# Reshaping an antibody Fv against a DUF433 protein

A tyrosine in a helix, flanked in the site by acidic and basic side chains, marks this binding surface on a bacterial DUF433 domain-containing protein. None of the antibodies here has been made or assayed: every structure and outcome is computed.

Target sequence: MDSIVSDPEILGGTPIFKGTRVPVKTLFDYLISGVSNLQDFLEDYPSVNPEDAKLVIEALGAKKNVLTGGFRE

Starting Fv: VH: QVHLVQSGAEVKEPGSSVTVSCKASGGPFKYLTISWVRQAPGQGLEWMGGIVIIYGTATSAQRFQGRVTFTADESTTTVYMDLSSLRSDDTAVYYCARSRPPDLSDPSDIEFSYLRSWGQGTLVTVSS VL: EIVMTQSPATLSLSSGERATLSCRASRSIGTNLAWYQQKPGQAPRLLIYDASKLATGFSARFAGSGSGTEFTLTISSLQSEDSAIYYCQQYYSSGSSTFGQGTKVEIK

The two are predicted to dock like this:
Amino acid sequence: MDSIVSDPEILGGTPIFKGTRVPVKTLFDYLISGVSNLQDFLEDYPSVNPEDAKLVIEALGAKKNVLTGGFRE
Amino acid sequence: QVHLVQSGAEVKEPGSSVTVSCKASGGPFKYLTISWVRQAPGQGLEWMGGIVIIYGTATSAQRFQGRVTFTADESTTTVYMDLSSLRSDDTAVYYCARSRPPDLSDPSDIEFSYLRSWGQGTLVTVSS
Amino acid sequence: EIVMTQSPATLSLSSGERATLSCRASRSIGTNLAWYQQKPGQAPRLLIYDASKLATGFSARFAGSGSGTEFTLTISSLQSEDSAIYYCQQYYSSGSSTFGQGTKVEIK
């Protein structure tokens, strides 16, 4: 996925949005918080391309569904 | 949306200290960057400094260096401004305000920007 | 320290007129400039950021322009609710910020 890069010289290789210094974890901390959303994240981190953030969310959602597919009730 | 609620008005004697609290909600606390701005009666806005919570690093405007301290408590999602050696010209409304957080970079690079969310203000009156 | 100078100190206009407020920086700040509106008894509200971007909740009657050292806030058709004090702020200096002294806009 071209939206994310890990560079050992940036935050110890923590996954970041390409072309930025913003960790992918920061997006999920906003979403998990229960009090902020994607728009709040994008307003705080304008260096992040909104389409890249959407793609990351979709990719994680797809992986979650695959991993938990037989678990769904 | 981030919401900032400040502690109540205070009346202080010259030479004493004051602590103004600023409780944050509506966003992940550690990613907040909080500035403090004061406004003396009938006067304009004066930036005092602030804190980048994720790094725990703070700076103050040169005028306040040695008198002001900014701290944060993640367990209560509250930021504090402590101003010491009060004098009558410190009488003002003190605002906390939230700026856009920096991209995660070198912790020594303290950056503050425009102030999107503001607390309601706290009047501190220093008797003459 | 970067000094921000606003003019005029007071701008007194009739409803419907075009208001033009000026803010000058003592050195180049690029587009690192915001405008705030403050009404009596209220906290300031962010109006314009990055010199020209309109904050959520404000009419397109408000427009910001400029870069470097010279900046302008324009209100294209002044309405009674626009009566307030307007402040500019620079955030170019690492670890510091300063405000202009304000321009009071009032309706005749």
């Amino acid at each position: 996925m071209d939206s994310i890069v890990s560079d050992p010289e940036i935050l110890g290789g923590t996954p970041i949005f390409k072309g930025t210094r913003v960790p992918v974890k920061t997006l999920f901390d906003y979403l998990i918080s229960g009090v902020s959303n994607l728009q709040d994240f994008l307003e705080d981190y304008p260096s992040v391309n909104p389409e890249d953030a959407k793609l990351v969310i979709e990719a994680l959602g797809a992986k979650k569904n695959v991993l938990t597919g037989g678990f769904r009730e | 949306q981030v919401h900032l609620v400040q502690s109540g008005a205070e009346v202080k004697e010259p030479g004493s200290s004051v602590t103004v609290s600023c409780k944050a909600s509506g966003g992940p606390f550690k990613y907040l960057t909080i500035s403090w701005v004061r406004q003396a009666p009938g006067q304009g806005l004066e930036w005092m400094g602030g804190i980048v919570i994720i790094y725990g690093t703070a700076t103050s405007a040169q005028r306040f260096q040695g008198r002001v301290t900014f701290t944060a408590d993640e367990s209560t999602t509250t930021v504090y401004m402590d101003l010491s050696s009060l004098r009558s010209d410190d009488t003002a409304v003190y605002y906390c305000a939230r700026s856009r957080p920096p991209d995660l970079s070198d912790p020594s690079d303290i950056e503050f920007s425009y102030l999107r969310s503001w607390g309601q203000g706290t009047l501190v009156t220093v008797s003459s | 320290e970067i000094v921000m100078t606003q003019s005029p100190a007071t701008l007194s206009l009739s409803s419907g007129e075009r208001a033009t407020l000026s803010c000058r920086a003592s050195r180049s700040i690029g587009t690192n400039l915001a405008w705030y509106q403050q009404k009596p008894g209220q906290a300031p509200r962010l109006l314009i950021y990055d010199a020209s971007k309109l904050a959520t909740g404000f009419s397109a009657r408000f427009a910001g322009s400029g870069s470097g050292t010279e900046f302008t806030l324009t209100i294209s058709s002044l309405q009674s609710e626009d009566s307030a004090i307007y402040y500019c702020q620079q955030y170019y200096s690492s670890g510091s910020s300063t405000f202009g002294q304000g321009t009071k806009v009032e309706i005749k």

HC and LC denote the binder's heavy and light chains, each numbered sequentially. The starting design meets the target through HC loops CDR-H1 and CDR-H3. Each candidate is built from, and compared with, the best design so far.

## HC Pro28Ile and LC Ser97Ile

HC Pro28, in CDR-H1, rests against target Tyr30, while LC Ser97, in CDR-L3, makes no lasting contact. How would these substitutions change engagement with the target?

Result: Predicted engagement strengthens, and both are kept. HC Ile28 reaches target Ser33 as well as Tyr30, while LC Ile97 stays clear. Broader nonpolar packing may help, though neither substitution is tested alone.

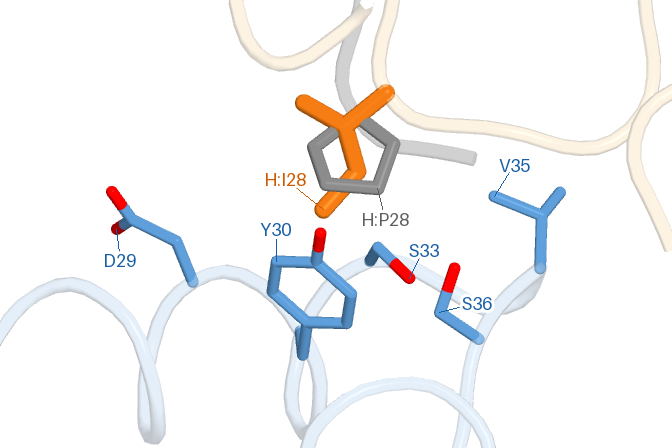
HC Pro28Ile near target Tyr30 and Ser33, with the old side chain gray, the new one orange and target residues blue. Dashes in these pictures mark polar contacts in a single prediction; the text goes by what most predictions agree on, which may be fewer bonds.

## HC Leu32Phe, Leu104Tyr, Pro107Ser and LC Ala55Lys

Of these residues, only HC Leu104, in CDR-H3, holds the target, lying against Pro23 and bonding to the Arg21 backbone. Would this variant hurt the binder's grip?

Result: No, the predicted grip improves, and all four carry forward. HC Tyr104 lies against target Leu11 and Arg21, retaining a backbone hydrogen bond, although HC Ser105 leaves Arg21. The ring may suit these long side chains, but the other substitutions could contribute indirectly.

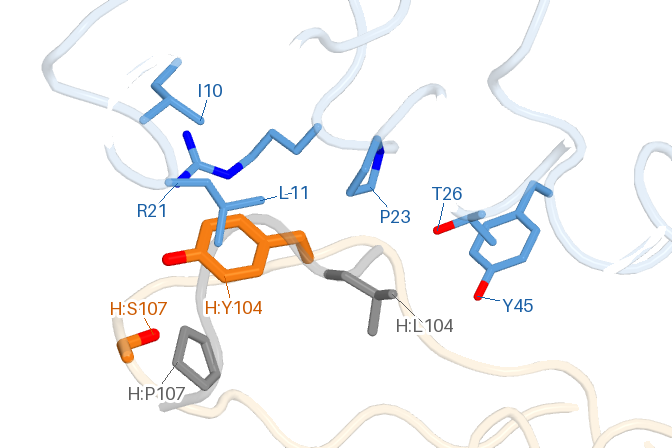
HC Leu104Tyr and Pro107Ser with target Leu11, Arg21 and Pro23.

## HC Arg98His and Arg116Asn

In CDR-H3, HC Arg98 forms a salt bridge with target Asp44, and HC Arg116 pairs with Glu43 and Asp44. Are these substitutions favourable for binding?

Result: No, they are predicted to be unfavourable and are dropped. Neither replacement maintains contact. Shorter, largely neutral side chains probably cannot satisfy this acidic patch.

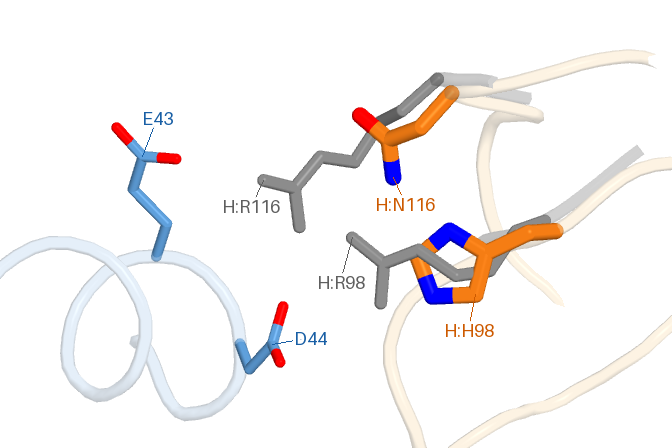
HC Arg98His and Arg116Asn beside target Glu43 and Asp44.

## HC Tyr114Pro and LC Tyr92His

Neither tyrosine, in CDR-H3 and CDR-L3 respectively, touches the target consistently. Is the binder improved by replacing them?

Result: It appears not; predicted binding worsens, so both tyrosines stay. The replacements also make no contact, but HC Asp106 loses a salt bridge to target Arg21. Altered loop shape is a possible cause.

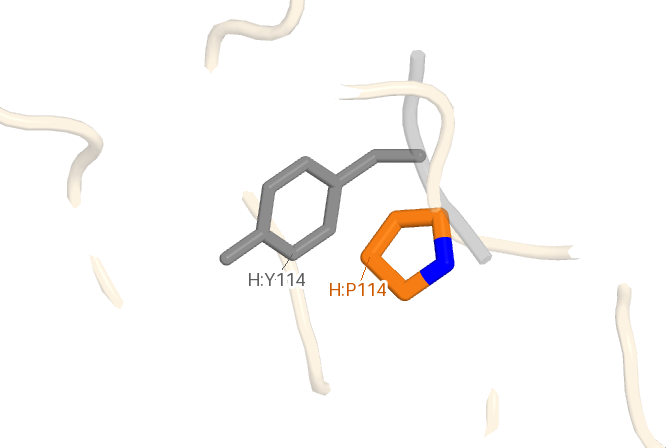
HC Tyr114Pro, with no target residue near enough to draw.

## HC Pro101Asn and Tyr104Ala

In CDR-H3, HC Pro101 nestles against target Asp44 and Tyr45, and HC Tyr104 against Leu11 and Arg21. Do these substitutions sacrifice binding strength?

Result: Yes, predicted strength falls, and the candidate is set aside. Yet HC Asn101 adds hydrogen bonds to target Asp44 and Tyr45, HC Ala104 keeps its neighbours, and HC Asp103 gains contact with Arg21. The contacts do not explain the decline; lost proline rigidity or aromatic bulk might.

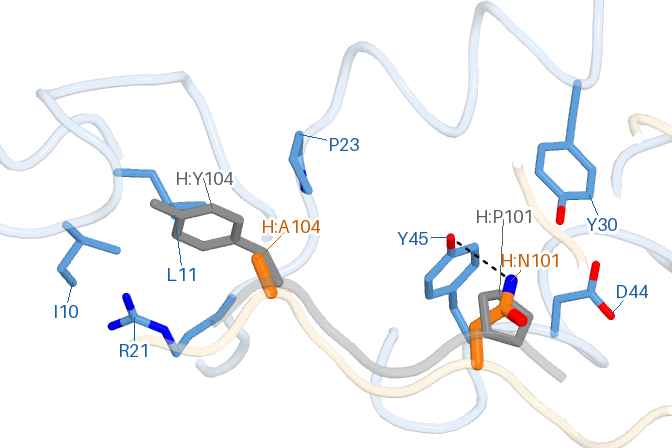
HC Pro101Asn and Tyr104Ala with target Leu11, Arg21, Asp44 and Tyr45.

## HC Ile28Val and Ile110Pro

HC Ile28 touches target Tyr30 and Ser33, while HC Ile110, in CDR-H3, has no regular partner. How would these substitutions change engagement?

Result: Modelled engagement strengthens, making this the best design so far. HC Val28 retains only target Tyr30. HC Ser105 now meets target Thr20 and the Arg21 backbone, while HC Tyr104 loses its packing and HC Asp106 its salt bridge. HC Pro110 makes no contact but may favour this loop arrangement.

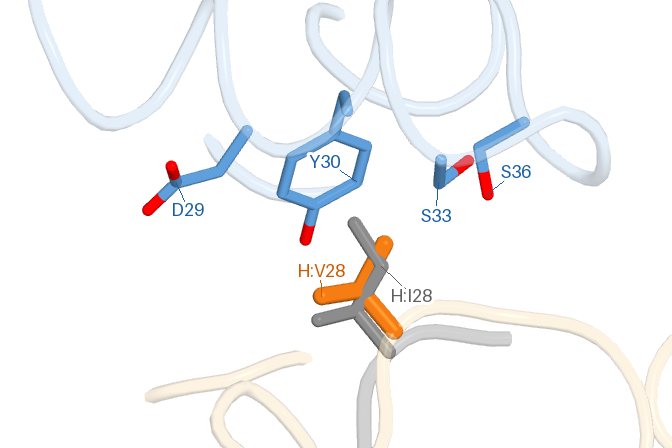
HC Ile28Val near target Tyr30 and Ser33.

## HC Lys30Arg and Asp103Val

HC Lys30, in CDR-H1, pairs with target Asp29 despite the nearby positive Lys25. HC Asp103, in CDR-H3, hydrogen-bonds to target Ser47. Would this variant hurt the grip?

Result: Yes, binding is expected to weaken, and neither substitution is kept. HC Arg30 loses the salt bridge yet remains near target Lys25. HC Val103 touches target Arg21, Val22 and Tyr45, while HC Ser105 lets go of Thr20 and Arg21. The added packing apparently cannot replace the polar pairings.

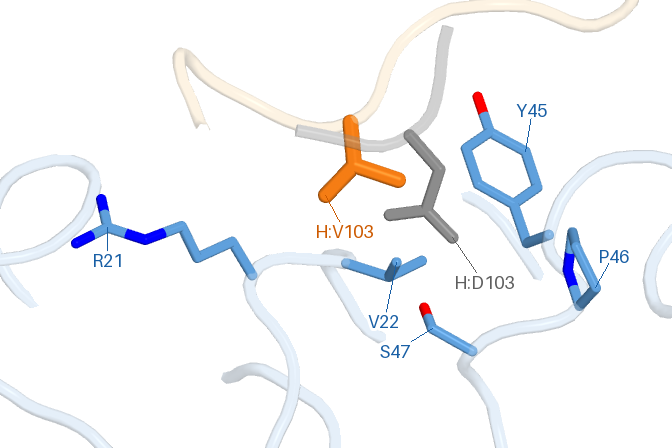
HC Asp103Val among target Arg21, Val22, Tyr45 and Ser47.

## HC Lys30Ala and Tyr31Phe

HC Lys30 pairs with target Asp29. Its neighbour HC Tyr31 lies across target Thr26, Asp29 and Tyr30, hydrogen-bonding to the first two. Is this a favourable change?

Result: No, the prediction is strongly unfavourable, and the candidate is discarded. No reliable bound arrangement emerges. Removing the charge and the hydroxyl together plausibly loosens CDR-H1 from the helix.

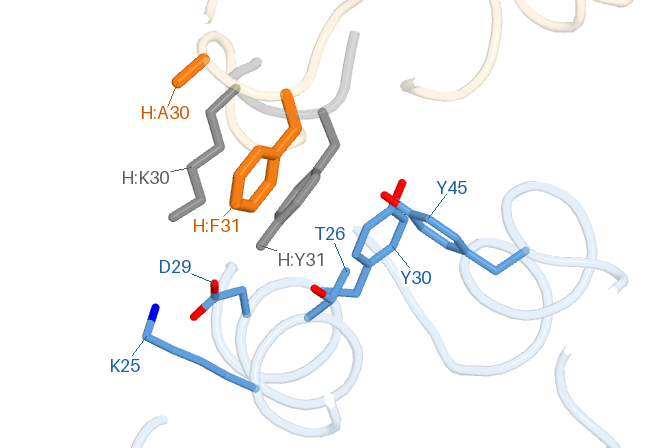
HC Lys30Ala and Tyr31Phe with target Lys25, Thr26, Asp29 and Tyr30.

## HC Gly26Leu and Tyr104Pro

HC Gly26, in CDR-H1, only grazes target Val35, and HC Tyr104 now just brushes Arg21. Is the binder improved by these substitutions?

Result: It appears not; computed binding worsens, and both are dropped. HC Leu26 settles against target Val35, and HC Pro104 against Arg21, Val22 and Tyr45. The extra contact leaves the decline unexplained, though removing glycine or adding proline can strain a backbone.

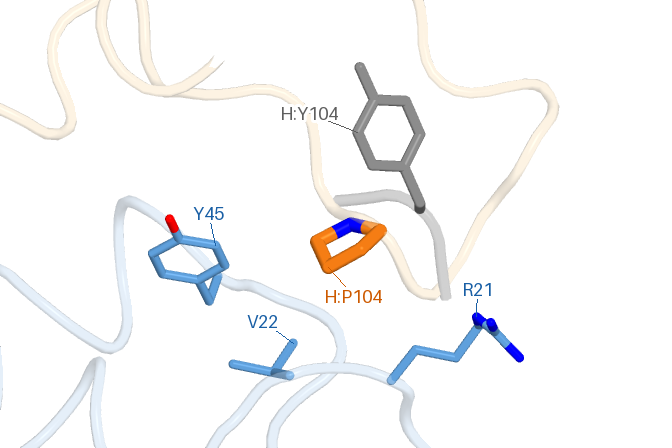
HC Tyr104Pro beside target Arg21, Val22 and Tyr45.

## HC Val28Thr and Lys30Ala

HC Val28 leans on target Tyr30, and HC Lys30 pairs with Asp29. Does this variant sacrifice binding strength?

Result: Yes, predicted strength drops sharply, so both residues stay. HC Thr28 merely skims target Asp29, Tyr30, Ser33 and Ser36, and HC Ala30 loses contact. Both candidates carrying Lys30Ala fare much worse, which implicates the lysine without isolating it.

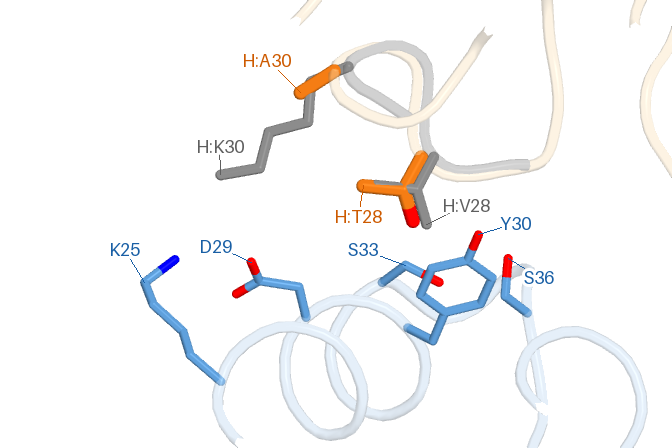
HC Val28Thr and Lys30Ala near target Asp29, Tyr30 and Ser33.

## HC Tyr31Asn, Asp103Asn, Tyr104Ser and Ser105Leu

HC Tyr31 binds the helix around target Asp29, and HC Tyr104 brushes Arg21. HC Asp103 and Ser105 hydrogen-bond to target Ser47, the serine also engaging Thr20 and Arg21. How would these substitutions change engagement?

Result: Predicted engagement weakens greatly, and none is kept. The binder cannot be placed with confidence, perhaps because both loops lose polar anchors at once.

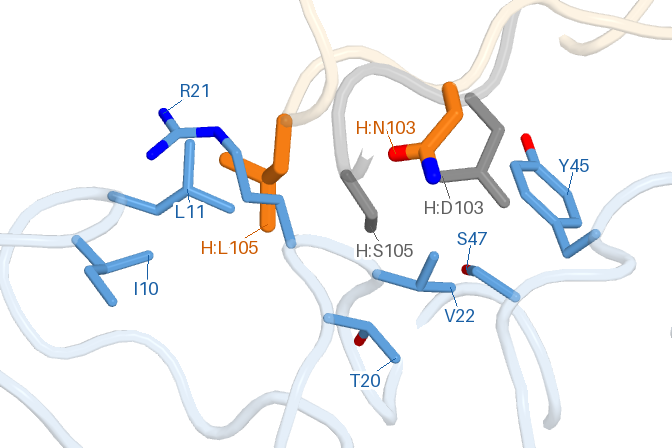
HC Asp103Asn and Ser105Leu, overlaid on the earlier design's pose, near target Thr20, Arg21 and Ser47.

## HC Asp103Trp and Arg116Tyr

HC Asp103 bonds to the side chain and backbone of target Ser47, and HC Arg116 pairs with Glu43 and Asp44. Would this variant hurt the grip?

Result: Yes, the modelled grip is far weaker, and the candidate is dropped. HC Trp103 scarcely reaches target Ser47, HC Tyr116 only hydrogen-bonds to Asp44, and HC Arg100 and Ser105 lose contacts. LC Lys55 gains a salt bridge to target Glu43, apparently too little to compensate.

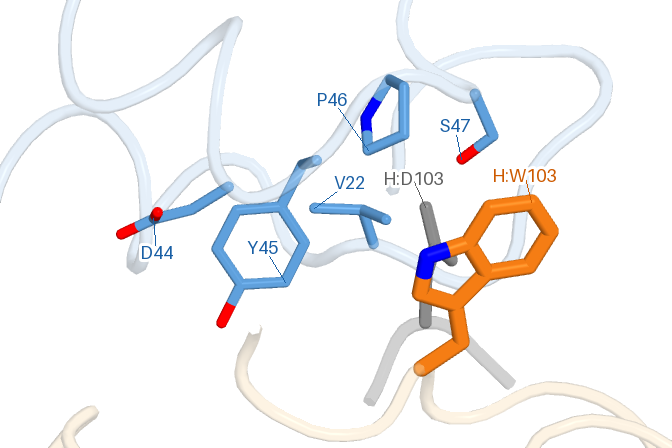
HC Asp103Trp near target Tyr45, Pro46 and Ser47.

## HC Arg98Ala and Arg116Ser

These arginines supply the salt bridges to target Glu43 and Asp44. Are small replacements favourable?

Result: No, they are computed to be highly unfavourable, and the arginines remain. No dependable pose is found. As with the earlier histidine and asparagine, loss of positive charge is the likely cause.

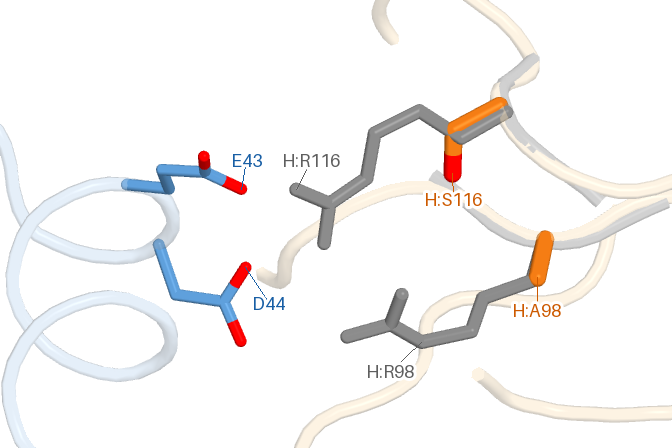
HC Arg98Ala and Arg116Ser, overlaid on the earlier design's pose, beside target Glu43 and Asp44.

## HC Tyr31Val and Asp103Tyr

HC Tyr31 hydrogen-bonds to target Thr26 and Asp29, and HC Asp103 to Ser47. Is the binder improved by these substitutions?

Result: It appears not; predicted binding worsens greatly, and both are rejected. The binding position becomes uncertain. Valine lacks the ring and hydroxyl, and tyrosine may fit poorly where a compact carboxylate sat.

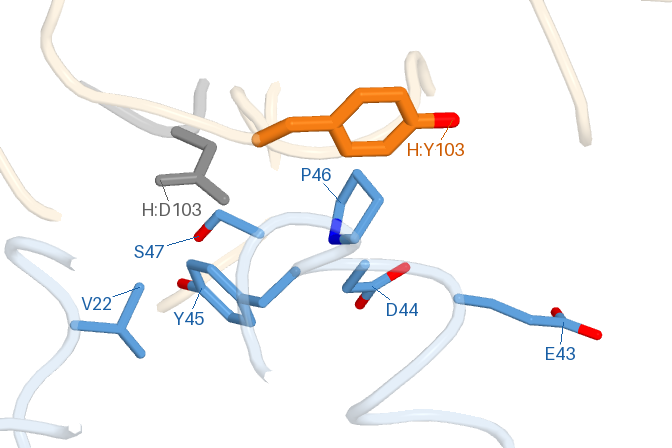
HC Asp103Tyr, overlaid on the earlier design's pose, near target Tyr45, Pro46 and Ser47.

## HC Arg98Asp, Arg100Ile, Ser105Val and Arg116Lys

HC Arg98 and Arg116 pair with the target's acidic patch, HC Arg100 lies along Asp44 and Pro46, and HC Ser105 engages Thr20, Arg21 and Ser47. Do these substitutions sacrifice binding strength?

Result: Yes, much predicted strength is lost, and none carries forward. HC Ile100 preserves the packing and HC Tyr104 regains target Arg21, but HC Lys116 pairs only with Asp44 and HC Val105 loses the hydrogen bonds. HC Asp98 makes no contact and may be repelled by the acids.

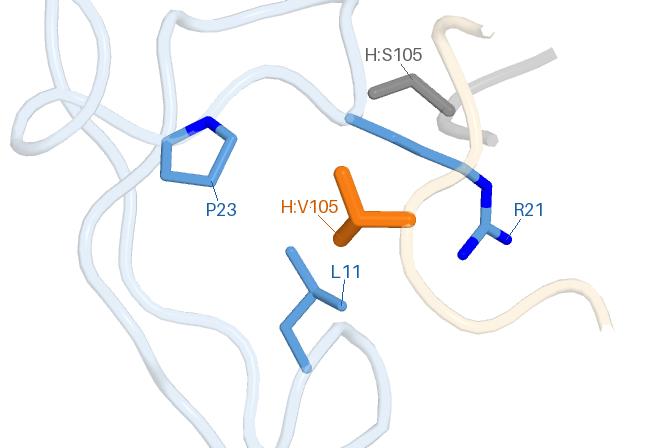
HC Ser105Val, with the old binder overlaid on the new pose, near target Leu11, Arg21 and Pro23.

## HC Thr33Val and Pro101Asn

HC Thr33, in CDR-H1, has no lasting target partner, while HC Pro101 sits against target Asp44 and Tyr45. How would these substitutions change engagement?

Result: Expected engagement weakens markedly, and both are dropped. HC Val33 stays clear, and HC Asn101 adds hydrogen bonds to target Tyr30 and Tyr45. However, HC Arg100 leaves target Asp44 and Pro46, and HC Ser105 loses its Arg21 bond, suggesting that proline helps shape the loop.

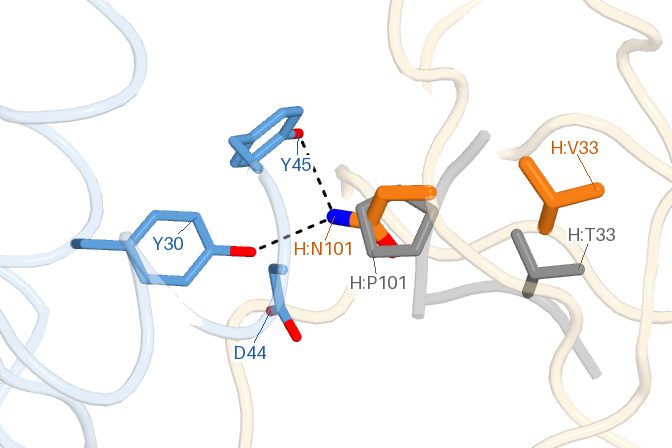
HC Thr33Val and Pro101Asn with target Tyr30, Asp44 and Tyr45.

## HC Tyr31Pro and Ser105Gly

HC Tyr31 spans target Thr26, Asp29 and Tyr30, while HC Ser105 engages Thr20, Arg21 and Ser47. Would this variant hurt the grip?

Result: Yes, the predicted grip weakens severely, and neither is kept. The binder shifts, HC Lys30 leaves target Asp29, and the replacements only graze Tyr45 and Arg21. New bonds to target Val35, Asp40 and Glu43 apparently cannot offset the lost anchors.

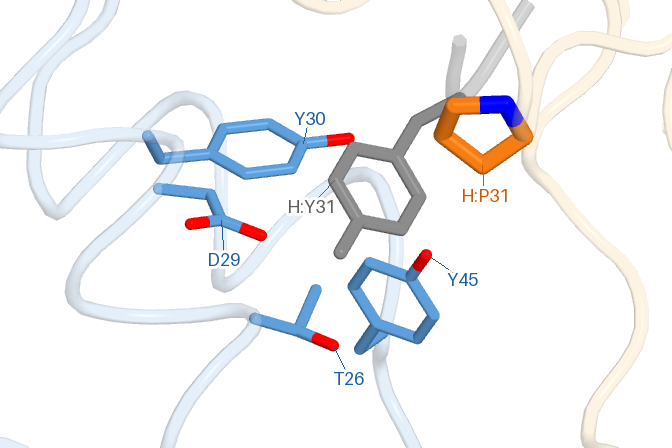
HC Tyr31Pro near target Thr26, Asp29, Tyr30 and Tyr45.

## The final design

The overall best is the candidate that introduced HC Ile28Val and Ile110Pro. Relative to the start, it carries HC Pro28Val, Leu32Phe, Leu104Tyr, Pro107Ser and Ile110Pro, plus LC Ala55Lys and Ser97Ile. It is predicted to bind far better, with a confidently modelled interface.

Final Fv: VH: QVHLVQSGAEVKEPGSSVTVSCKASGGVFKYFTISWVRQAPGQGLEWMGGIVIIYGTATSAQRFQGRVTFTADESTTTVYMDLSSLRSDDTAVYYCARSRPPDYSDSSDPEFSYLRSWGQGTLVTVSS VL: EIVMTQSPATLSLSSGERATLSCRASRSIGTNLAWYQQKPGQAPRLLIYDASKLKTGFSARFAGSGSGTEFTLTISSLQSEDSAIYYCQQYYSSGSITFGQGTKVEIK

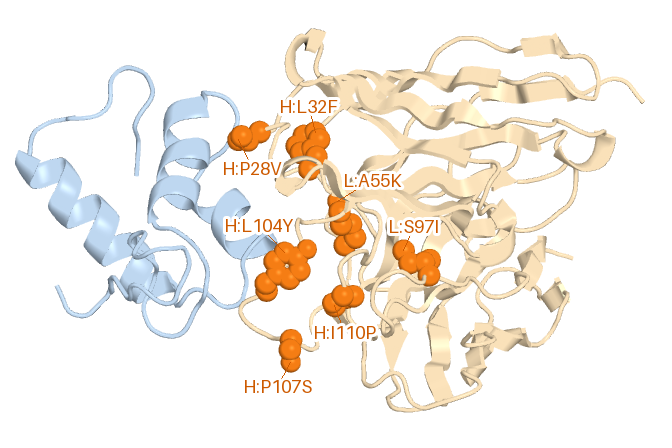
The final complex, with the target pale blue, the binder pale orange and side chains that differ from the start as orange spheres.

## What this target wants

On the target helix bearing Asp29 and Tyr30, the predictions favour a branched nonpolar residue at HC 28, lysine at HC 30, and tyrosine at HC 31 for both packing and hydrogen bonding. Target Glu43 and Asp44 are best met by arginines at HC 98 and 116. Beside them, HC Arg100 and a rigid Pro101 cover target Asp44 through Pro46. Target Ser47 and the Arg21 backbone suit small polar partners, HC Asp103 and Ser105.

Because substitutions always come in groups, individual preferences remain inferences. The predictions argue against removing or reversing the positive charges, replacing HC Tyr31, putting nonpolar or aromatic side chains at HC 103 or 105, and trading established polar pairings or loop shape for extra contact.